# A 77-Residue Minibinder and an Ester Cyclase from Unclassified Ignavibacteria

The target was an ester cyclase from unclassified Ignavibacteria; the chain used may be one domain of a longer protein.

Target sequence: MSVQENLKIAKAFYDEFNNRNFANVQKLVDDNAELKLIPFNAKFTGKEGYLQLSQGWANAFPDGRCHVTNIAASEDGAVAEFAGRGTQTGTFMSPGGDIMPTGKRVDVPFCDVFKIKNGKIVSYNSYFDSATFMKQLGLIPEKV

Starting binder sequence: NDDDDDDDEFIDMAGLDPSWFWDVMILQVVADLSPKARKFLKKVKKSKDKDEKKRLLKEFYKWYKKFMKENEEKEKQ

Folding the sequences together gives this model.
């Protein structure tokens, strides 16, 4: 695929997420795509996996947004840098014990690496400082 | 064989209810801070059954709430 097409795909990934148009992002995701949150060692697969991932973020941070600062694309994919920003006003729901909204704000830099084949995202690896993220939310002790 | 395997380190979210998203994320981060949490993480990664994963995550979350409460009390001392 062309570099310009891959750039548009990476931009759409964030623009559509920010507008909560998850179905539009699912159209960009290969049925067998591997989607990973690297610092959390969590793997999601395909269009359904994208929905799990996007709903996980959006449910906790209803105002959450990816503030993209840079995208570089190639014929094989793209790399995006962004600030992930939001306030935890949603409950981390769990049948065994909800984590109530903290009201705390996160502002953490991310770097996402996309592999794109035939106009579809086939691999998505998200990198960020999970310790800082959790400290901003008060979900790990301050003195760690 | 009890050695860590990098190919098996990822927690597969397939089949888990989306409401468990944050329990998994918290477990991964807390596992670097506590040997008890690390043991939970190893069990979850080795589990092949989604119901077993859910049970382990429920046990972890009960421990985690106590862990955080105890650390909060220490920080006030």
């Amino acid at each position: 695929m062309s570099v310009q097409e891959n750039l548009k795909i990476a931009k759409a990934f964030y623009d559509e997420f920010n507008n909560r148009n998850f179905a539009n992002v699912q159209k960009l995701v290969d049925d067998n795509a591997e989607l990973k949150l690297i610092p959390f060692n969590a793997k999601f697969t395909g269009k359904e996996g994208y929905l799990q991932l996007s709903q996980g973020w959006a449910n906790a941070f209803p105002d959450g947004r990816c503030h993209v600062t840079n995208i570089a694309a190639s014929e094989d994919g793209a790399v995006a840098e962004f600030a992930g920003r939001g306030t935890q006003t949603g409950t981390f729901m769990s049948p065994g014990g909800d984590i109530m909204p903290t009201g705390k704000r996160v502002d953490v830099p991310f770097c996402d690496v996309f592999k794109i084949k035939n106009g579809k995202i086939v691999s998505y690896n998200s990198y960020f400082d999970s310790a800082t993220f959790m400290k901003q939310l008060g979900l790990i002790p301050e003195k760690v | 064989n009890d050695d860590d395997d990098d190919d098996d380190e990822f927690i597969d979210m397939a089949g888990l209810d989306p409401s468990w998203f944050w329990d998994v994320m918290i477990l991964q981060v807390v596992a670097d801070l506590s040997p008890k949490a690390r043991k939970f993480l190893k069990k979850v990664k080795k589990s092949k059954d989604k119901d077993e994963k859910k049970r382990l995550l429920k046990e972890f979350y009960k421990w985690y709430k106590k862990f955080m409460k105890e650390n909060e009390e220490k920080e006030k001392q």

Every structure, contact and ranking described here was computed by a structure prediction model; no assay measured any of them.

In the predicted complex, the starting design met the target through three segments. A loop, residues 10 to 16, ran beside target strand residues N41 to K43: I11 and M13 formed backbone-to-backbone hydrogen bonds there, and F10 lay over K36, I38 and the N41–K43 stretch. Helix 2 supplied the greasy center, with F21, W22, M25, V29 and L33 facing target residues such as L37, F40, W57, F133, M134 and I140. Helix 4 covered the target's G96–I99 loop with Y61 and its C-terminal tail, L139 to E142, with Y64, F67, M68, N71 and E75. Each candidate below altered the parent sequence, meaning the best design up to that point.

1. The first candidate carried S19→E/K50→P. S19, at the start of helix 2, touched target M93; K50, in helix 4, had no steady contact with the target. Computationally, the binder carrying both edits bound comparably to the parent sequence, which was retained. E19 reached P95 as well as M93, P50 still touched nothing, and binder P18 gained a contact with target Q55. The longer acidic side chain found more surface, but the contacts do not show why this brought no predicted benefit.

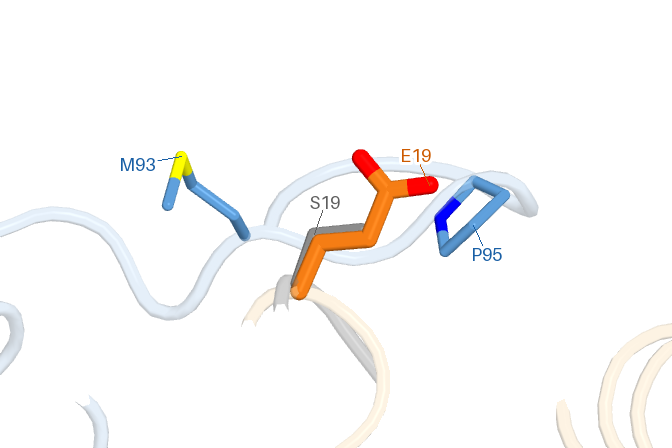
S19→E in close-up, with the old side chain in gray, the new one in orange, and target residues M93 and P95 in blue. Dashes in these pictures mark polar contacts in a single prediction; the text follows the consensus of the predictions, so the two can differ.

2. The next edit was I11→V, in the loop. I11 exchanged backbone hydrogen bonds with target N41 and K43. As a result of the edit, predicted affinity toward the target was neither gained nor lost, and the parent sequence stood. V11 kept both hydrogen bonds. Since these belong to the backbone, trimming one nonpolar side chain to another probably left them undisturbed.

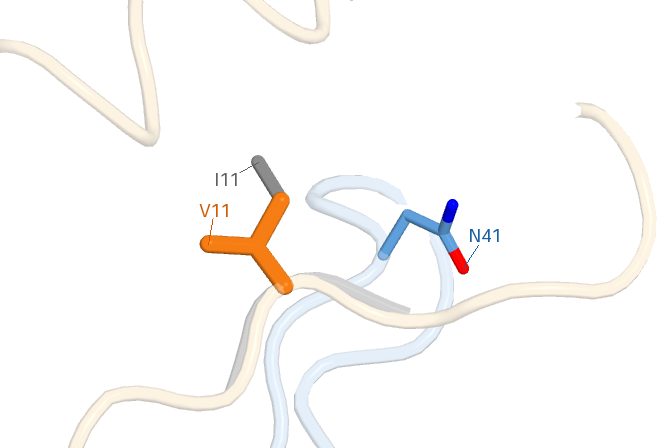
I11→V in close-up, beside target residue N41.

3. Y61→R changed an aromatic residue of helix 4 that lay against target G96, G97 and I99, its side chain hydrogen-bonded to the backbone of D98. The edit was likely neutral for binding the target, by prediction, and was not carried forward. R61 kept the three contacts and hydrogen-bonded to S94 and to the backbone of G97 instead of D98, while binder S19 lost M93. Arginine is also long and polar, so one set of polar contacts may simply have replaced another.

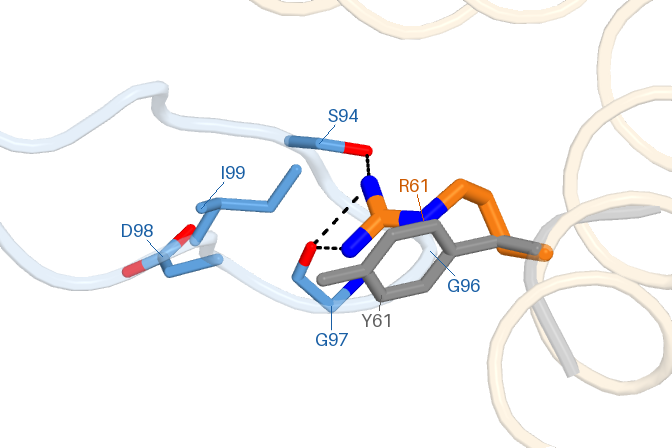
Y61→R in close-up, with target residues S94, G96, G97, D98 and I99.

4. F10→P/Y61→M altered two segments at once. F10 spread over target K36, I38, N41, A42 and K43; Y61 had the G96–I99 contacts just described. In our computational screen, the pair was predicted to leave binding unchanged, so the parent sequence remained. P10 held only N41, A42 and K43, and M61 only G96 and I99, without the hydrogen bond. Binder S19 moved from M93 to P95, and K65 picked up G97. Both new residues were still nonpolar, which may have preserved enough of the contact.

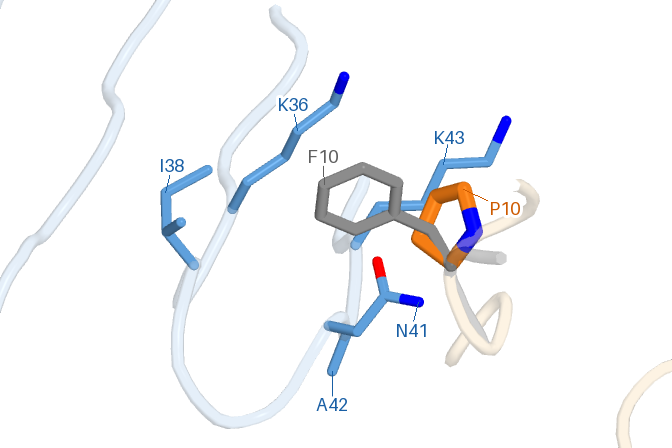
F10→P in close-up, with target residues K36, I38, N41, A42 and K43.

5. F21→L addressed helix 2, where F21 sat among target L37, F44, L53 and G56. If the binder were given this edit, it would likely bind the target no differently, according to the model; the parent sequence was kept. L21 still touched L37 and G56 but lost F44 and L53. Nearby, M25 gave up L37 and A42 for F133, V29 lost F40, P18 gained Q55, and the S19 side chain hydrogen-bonded to the backbone of M93. Leucine is smaller but equally greasy, a plausible reason the site tolerated it.

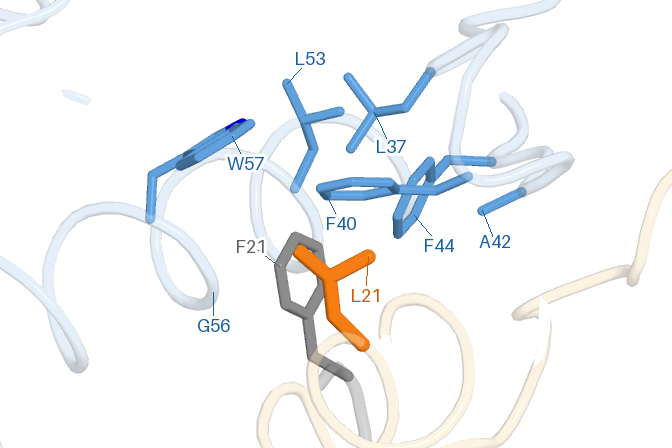
F21→L in close-up, with target residues L37, F40, A42, F44, L53, G56 and W57.

6. V29→I/F67→D joined a slight enlargement in helix 2 to a drastic change in helix 4. V29 touched target F40, M134 and I140; F67 covered P141. Computationally, the binder carrying both edits bound unfavorably compared with the parent sequence, which was retained. I29 exchanged I140 for S130, and W22 gained F40, but D67 had no steady contact and E75 lost its hydrogen bond to the backbone of E142. A charged side chain is a poor substitute for an aromatic one against proline, though the pair leaves the blame undivided.

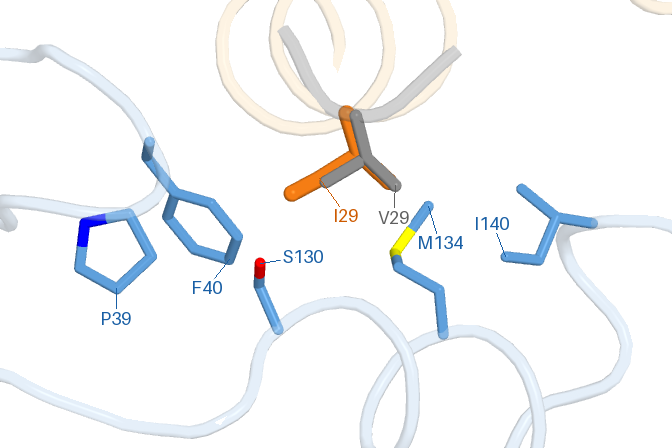
V29→I in close-up, with target residues P39, F40, S130, M134 and I140.

7. Q28→L/E75→L placed leucine at two polar positions. Q28, in helix 2, touched target F40 and N41; E75, near the end of helix 4, hydrogen-bonded through its side chain to the backbone of E142. As a result of the two edits, predicted affinity toward the target was lost, and neither was kept. L28 held the same two neighbors, whereas L75 only grazed E142, and M25 lost L37. Leucine's side chain cannot form hydrogen bonds, which may have mattered at position 75, but the edits were not separated.

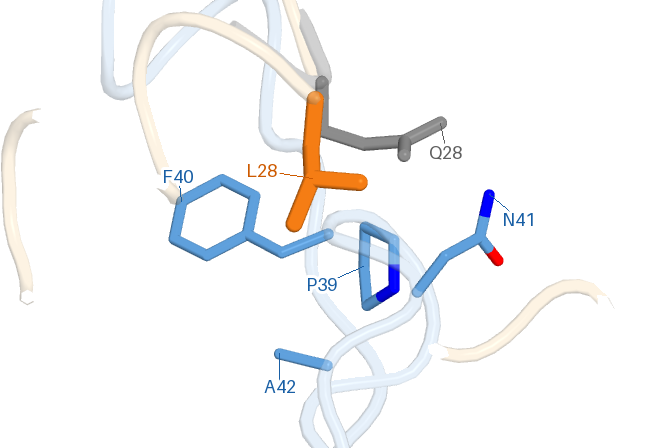
Q28→L in close-up, with target residues P39, F40, N41 and A42.

8. E9→D/V29→T was a milder pair. E9, in the loop, made only marginal contact with target N41, and V29 touched F40, M134 and I140. The pair was likely neutral for binding the target, by prediction, and the parent sequence stood. D9 was as marginal as E9 had been; T29 lost F40 but kept M134 and I140. Threonine is close to valine in size, which may explain why its added polarity was tolerated.

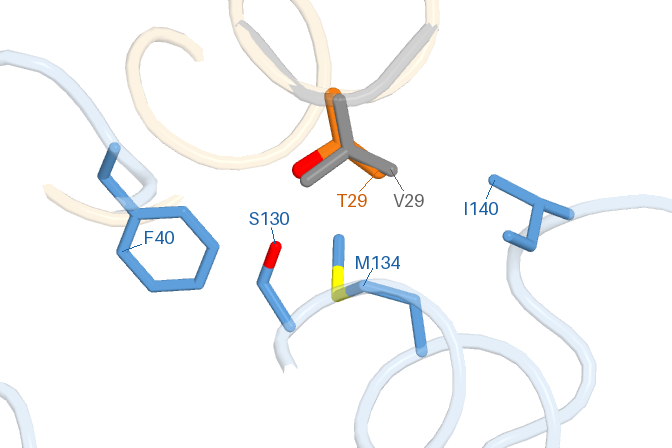
V29→T in close-up, with target residues F40, S130, M134 and I140.

9. V29→I/Y64→E returned to V29, with its contacts to F40, M134 and I140, and altered Y64, whose side chain hydrogen-bonded to the backbone of target L139. In our computational screen, the pair was predicted to weaken binding, and the parent sequence remained. The model settled on no trustworthy arrangement of this complex, so no new contacts can be described, and the loss cannot be traced to either edit.

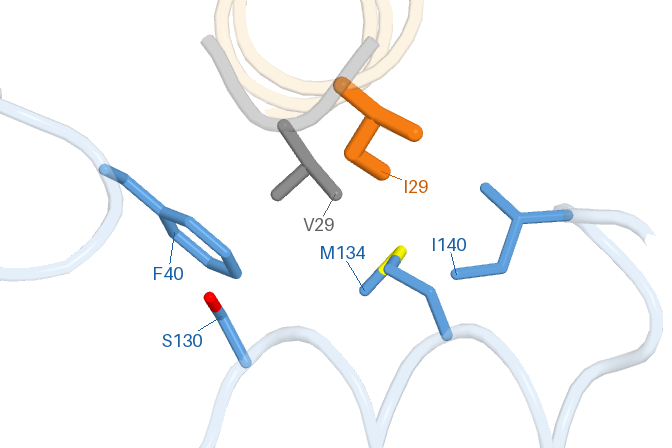
V29→I, here made alongside Y64→E, in close-up with target residues F40, S130, M134 and I140.

10. F10→P/D23→T combined the loop proline with a change in helix 2. F10 covered K36, I38, N41, A42 and K43; D23 touched target S94 and hydrogen-bonded to it. If the binder were given both edits, it would likely bind the target no differently, in the model's estimate, and they were set aside. P10 again lost K36 and I38. T23 kept the hydrogen bond, as its polar side chain allows. The D8 backbone gained a hydrogen bond to N41, and the Q28 side chain gained two, to the backbones of F40 and N41, which may have offset the losses.

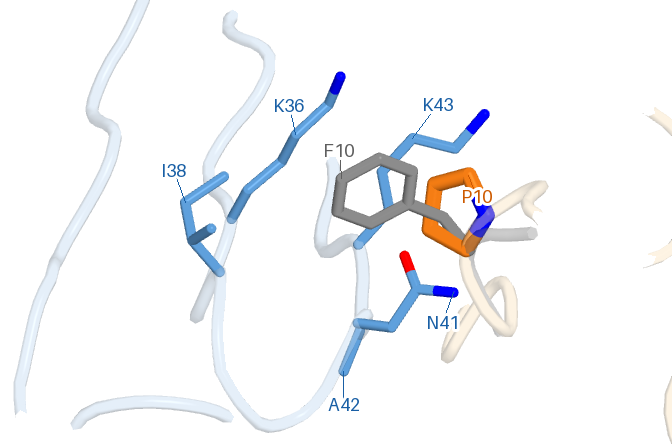
F10→P, here made alongside D23→T, in close-up with target residues K36, I38, N41, A42 and K43.

11. W20→Y exchanged one aromatic residue for another in helix 2, where W20 lay against target P95. Computationally, the binder carrying this edit bound comparably to the parent sequence, which was retained. Y20 kept the contact with P95. An aromatic ring of either size probably serves beside this proline.

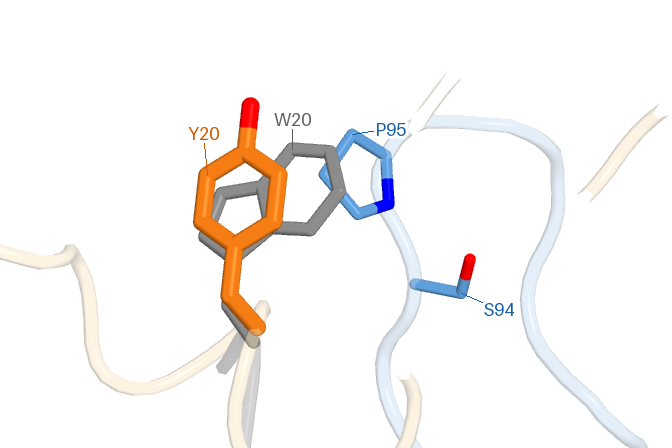
W20→Y in close-up, with target residues S94 and P95.

12. D17→G/Q28→A shortened two side chains. D17, in the loop before helix 2, had no steady contact; Q28 touched target F40 and N41. As a result of the two edits, predicted affinity toward the target was gained, and the candidate became the new parent sequence. The G17 backbone formed a hydrogen bond to Q52, A28 kept F40 but released N41, and binder K45 took up N41. The additional hydrogen bond may have contributed, but the two edits were never tested apart.

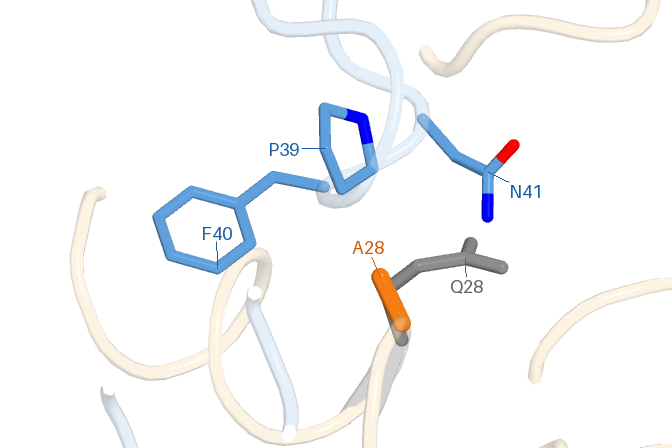
Q28→A in close-up, with target residues P39, F40 and N41.

13. I11→V/S19→E was then built on that parent. I11 held its backbone hydrogen bonds with target N41 and K43, and S19 now touched P95. The pair was likely beneficial for binding the target, by prediction, and both edits were carried forward. Yet V11 kept the same hydrogen bonds and E19 the same contact with P95, so the contacts do not explain the gain. Neither edit had helped in its earlier appearance, when the background differed and S19→E came with K50→P.

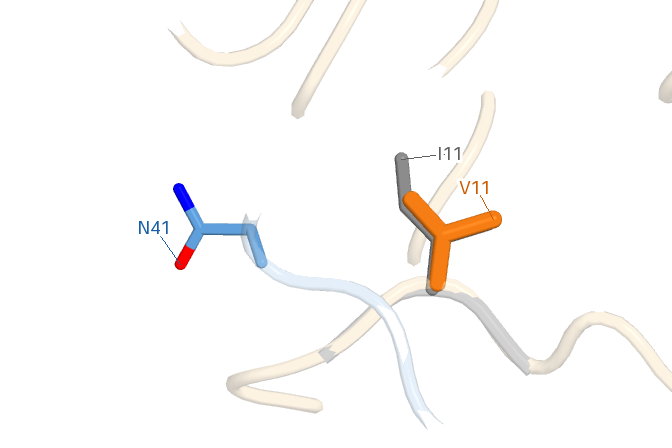
I11→V, here made alongside S19→E, in close-up with target residue N41.

14. L16→Y/E75→H followed. L16 hydrogen-bonded to target Q52 through its backbone, and the E75 side chain to the backbone of E142. In our computational screen, the pair was predicted to weaken binding greatly, and the parent sequence remained. Y16 kept its hydrogen bond; H75 lost its own and touched K143 instead. W22 lost M134, Y61 lost S94, I26 exchanged L139 for M134, and V29 gained S130. These shifts look too modest to account for so large a predicted loss.

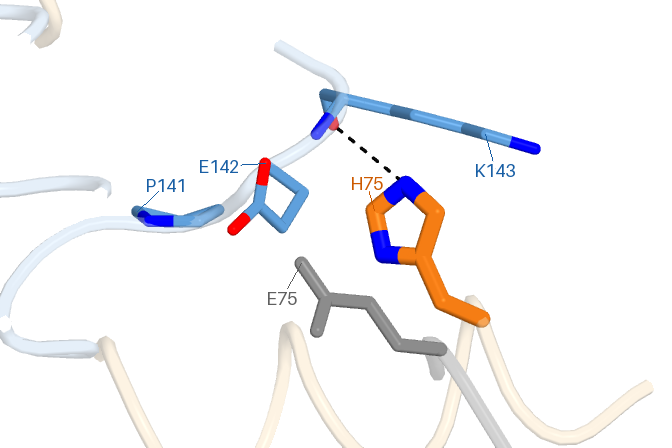
E75→H in close-up, with target residues P141, E142 and K143.

15. F10→P/Y61→F revisited two familiar positions. F10 had its usual five neighbors; Y61 now touched S94, G96, G97 and I99 and hydrogen-bonded to the backbone of G97. If the binder were given both edits, it would likely bind the target no differently, the model indicated, and the parent sequence was kept. P10 lost only I38. F61, lacking a hydroxyl group, lost the hydrogen bond and G97 but kept the rest. D12 lost K43, and I26 took up M134 as W22 left it. The retained ring may have been enough at position 61.

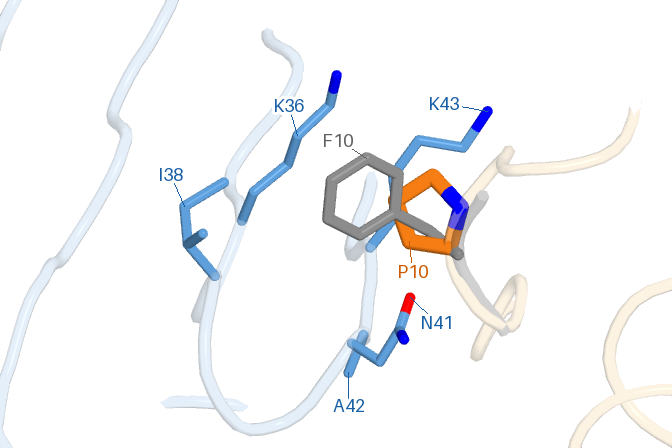
F10→P, here made alongside Y61→F, in close-up with target residues K36, I38, N41, A42 and K43.

16. D23→P was made alone, replacing the helix 2 aspartate that touched and hydrogen-bonded to target S94. Its consequence for complex formation with the target was a predicted gain, and it entered the parent sequence. P23 gave up the hydrogen bond but touched both S94 and P95. P18 gained M93, E19 exchanged P95 for M93 and S94, and Y61 lost its contact and hydrogen bond with G97. A nonpolar residue probably suits the neighborhood of P95 better than a charged one.

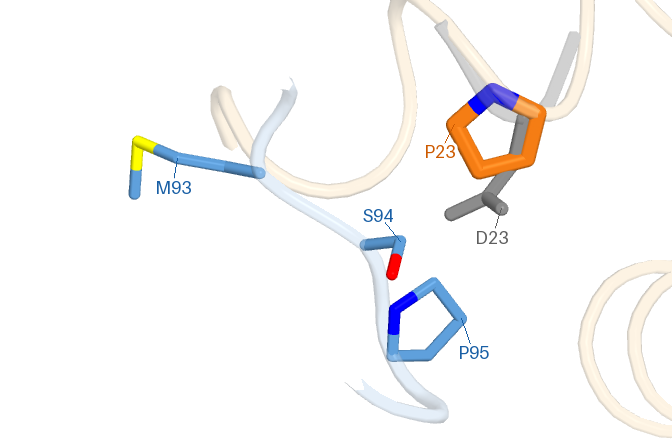
D23→P in close-up, with target residues M93, S94 and P95.

17. V11→A/L33→N was the last candidate. V11 kept the backbone hydrogen bonds with N41 and K43; L33, toward the end of helix 2, touched target I140 and V144. Computationally, the binder carrying both edits bound far less favorably than the parent sequence, which stood. A11 preserved the hydrogen bonds, but N33 lost I140. F21 gained L53 and W57, and E75 lost K143. Polar asparagine is a poor match for this greasy pair, a likely though unisolated cause.

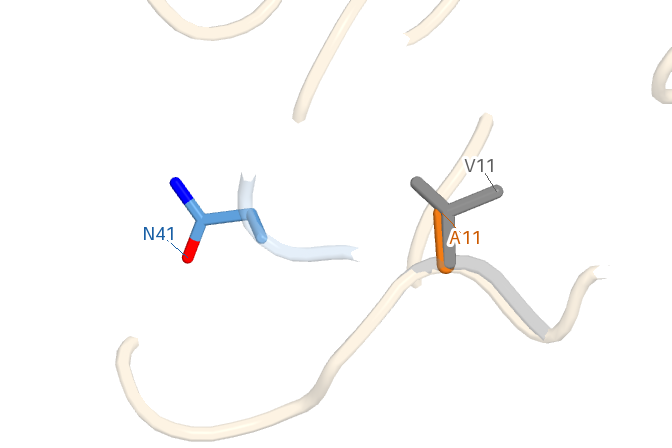
V11→A in close-up, with target residue N41.

The best design was therefore the sixteenth candidate, which differed from the start by I11→V/D17→G/S19→E/D23→P/Q28→A and was predicted to bind far better than it.

Final binder sequence: NDDDDDDDEFVDMAGLGPEWFWPVMILAVVADLSPKARKFLKKVKKSKDKDEKKRLLKEFYKWYKKFMKENEEKEKQ

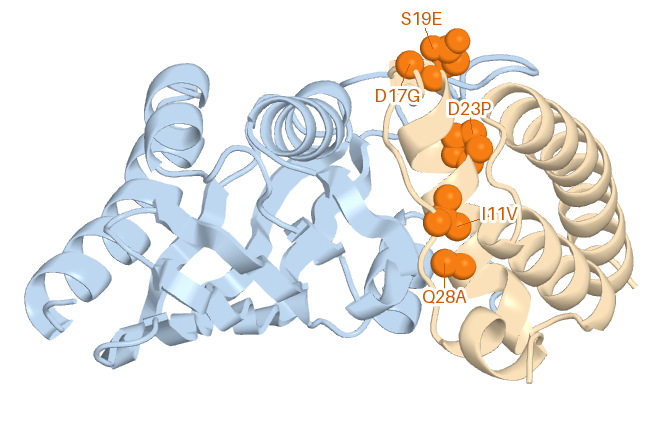
The whole final complex, with the target in pale blue, the binder in pale orange, and the side chains that differ from the start as orange spheres.

What this target wants, as far as the predictions go, is a greasy helix 2 flanked by a loop and a second helix. Positions 21, 22, 25, 29 and 33 carry the center and favor nonpolar side chains: leucine served as well as phenylalanine at 21, and threonine was tolerated at 29, but asparagine at 33 appeared only in a large predicted loss. Isoleucine at 29 appeared in two losing pairs, so its own effect is unknown. At 20, either aromatic residue sufficed beside P95.

At 23, proline was favored over aspartate, the clearest lesson because that edit stood alone. Glycine at 17 and alanine at 28 are favored as a pair, as are valine at 11 and glutamate at 19. In the loop, the backbone hydrogen bonds to N41 and K43 survived every side chain tried at 11, and proline at 10 never changed the predicted ranking.

On helix 4, position 61 accepted arginine, methionine and phenylalanine. The predictions favor keeping tyrosine at 64, phenylalanine at 67 and glutamate at 75, and avoiding acidic residues at 64 and 67. Those warnings, like the one against tyrosine at 16, rest on paired edits and remain provisional.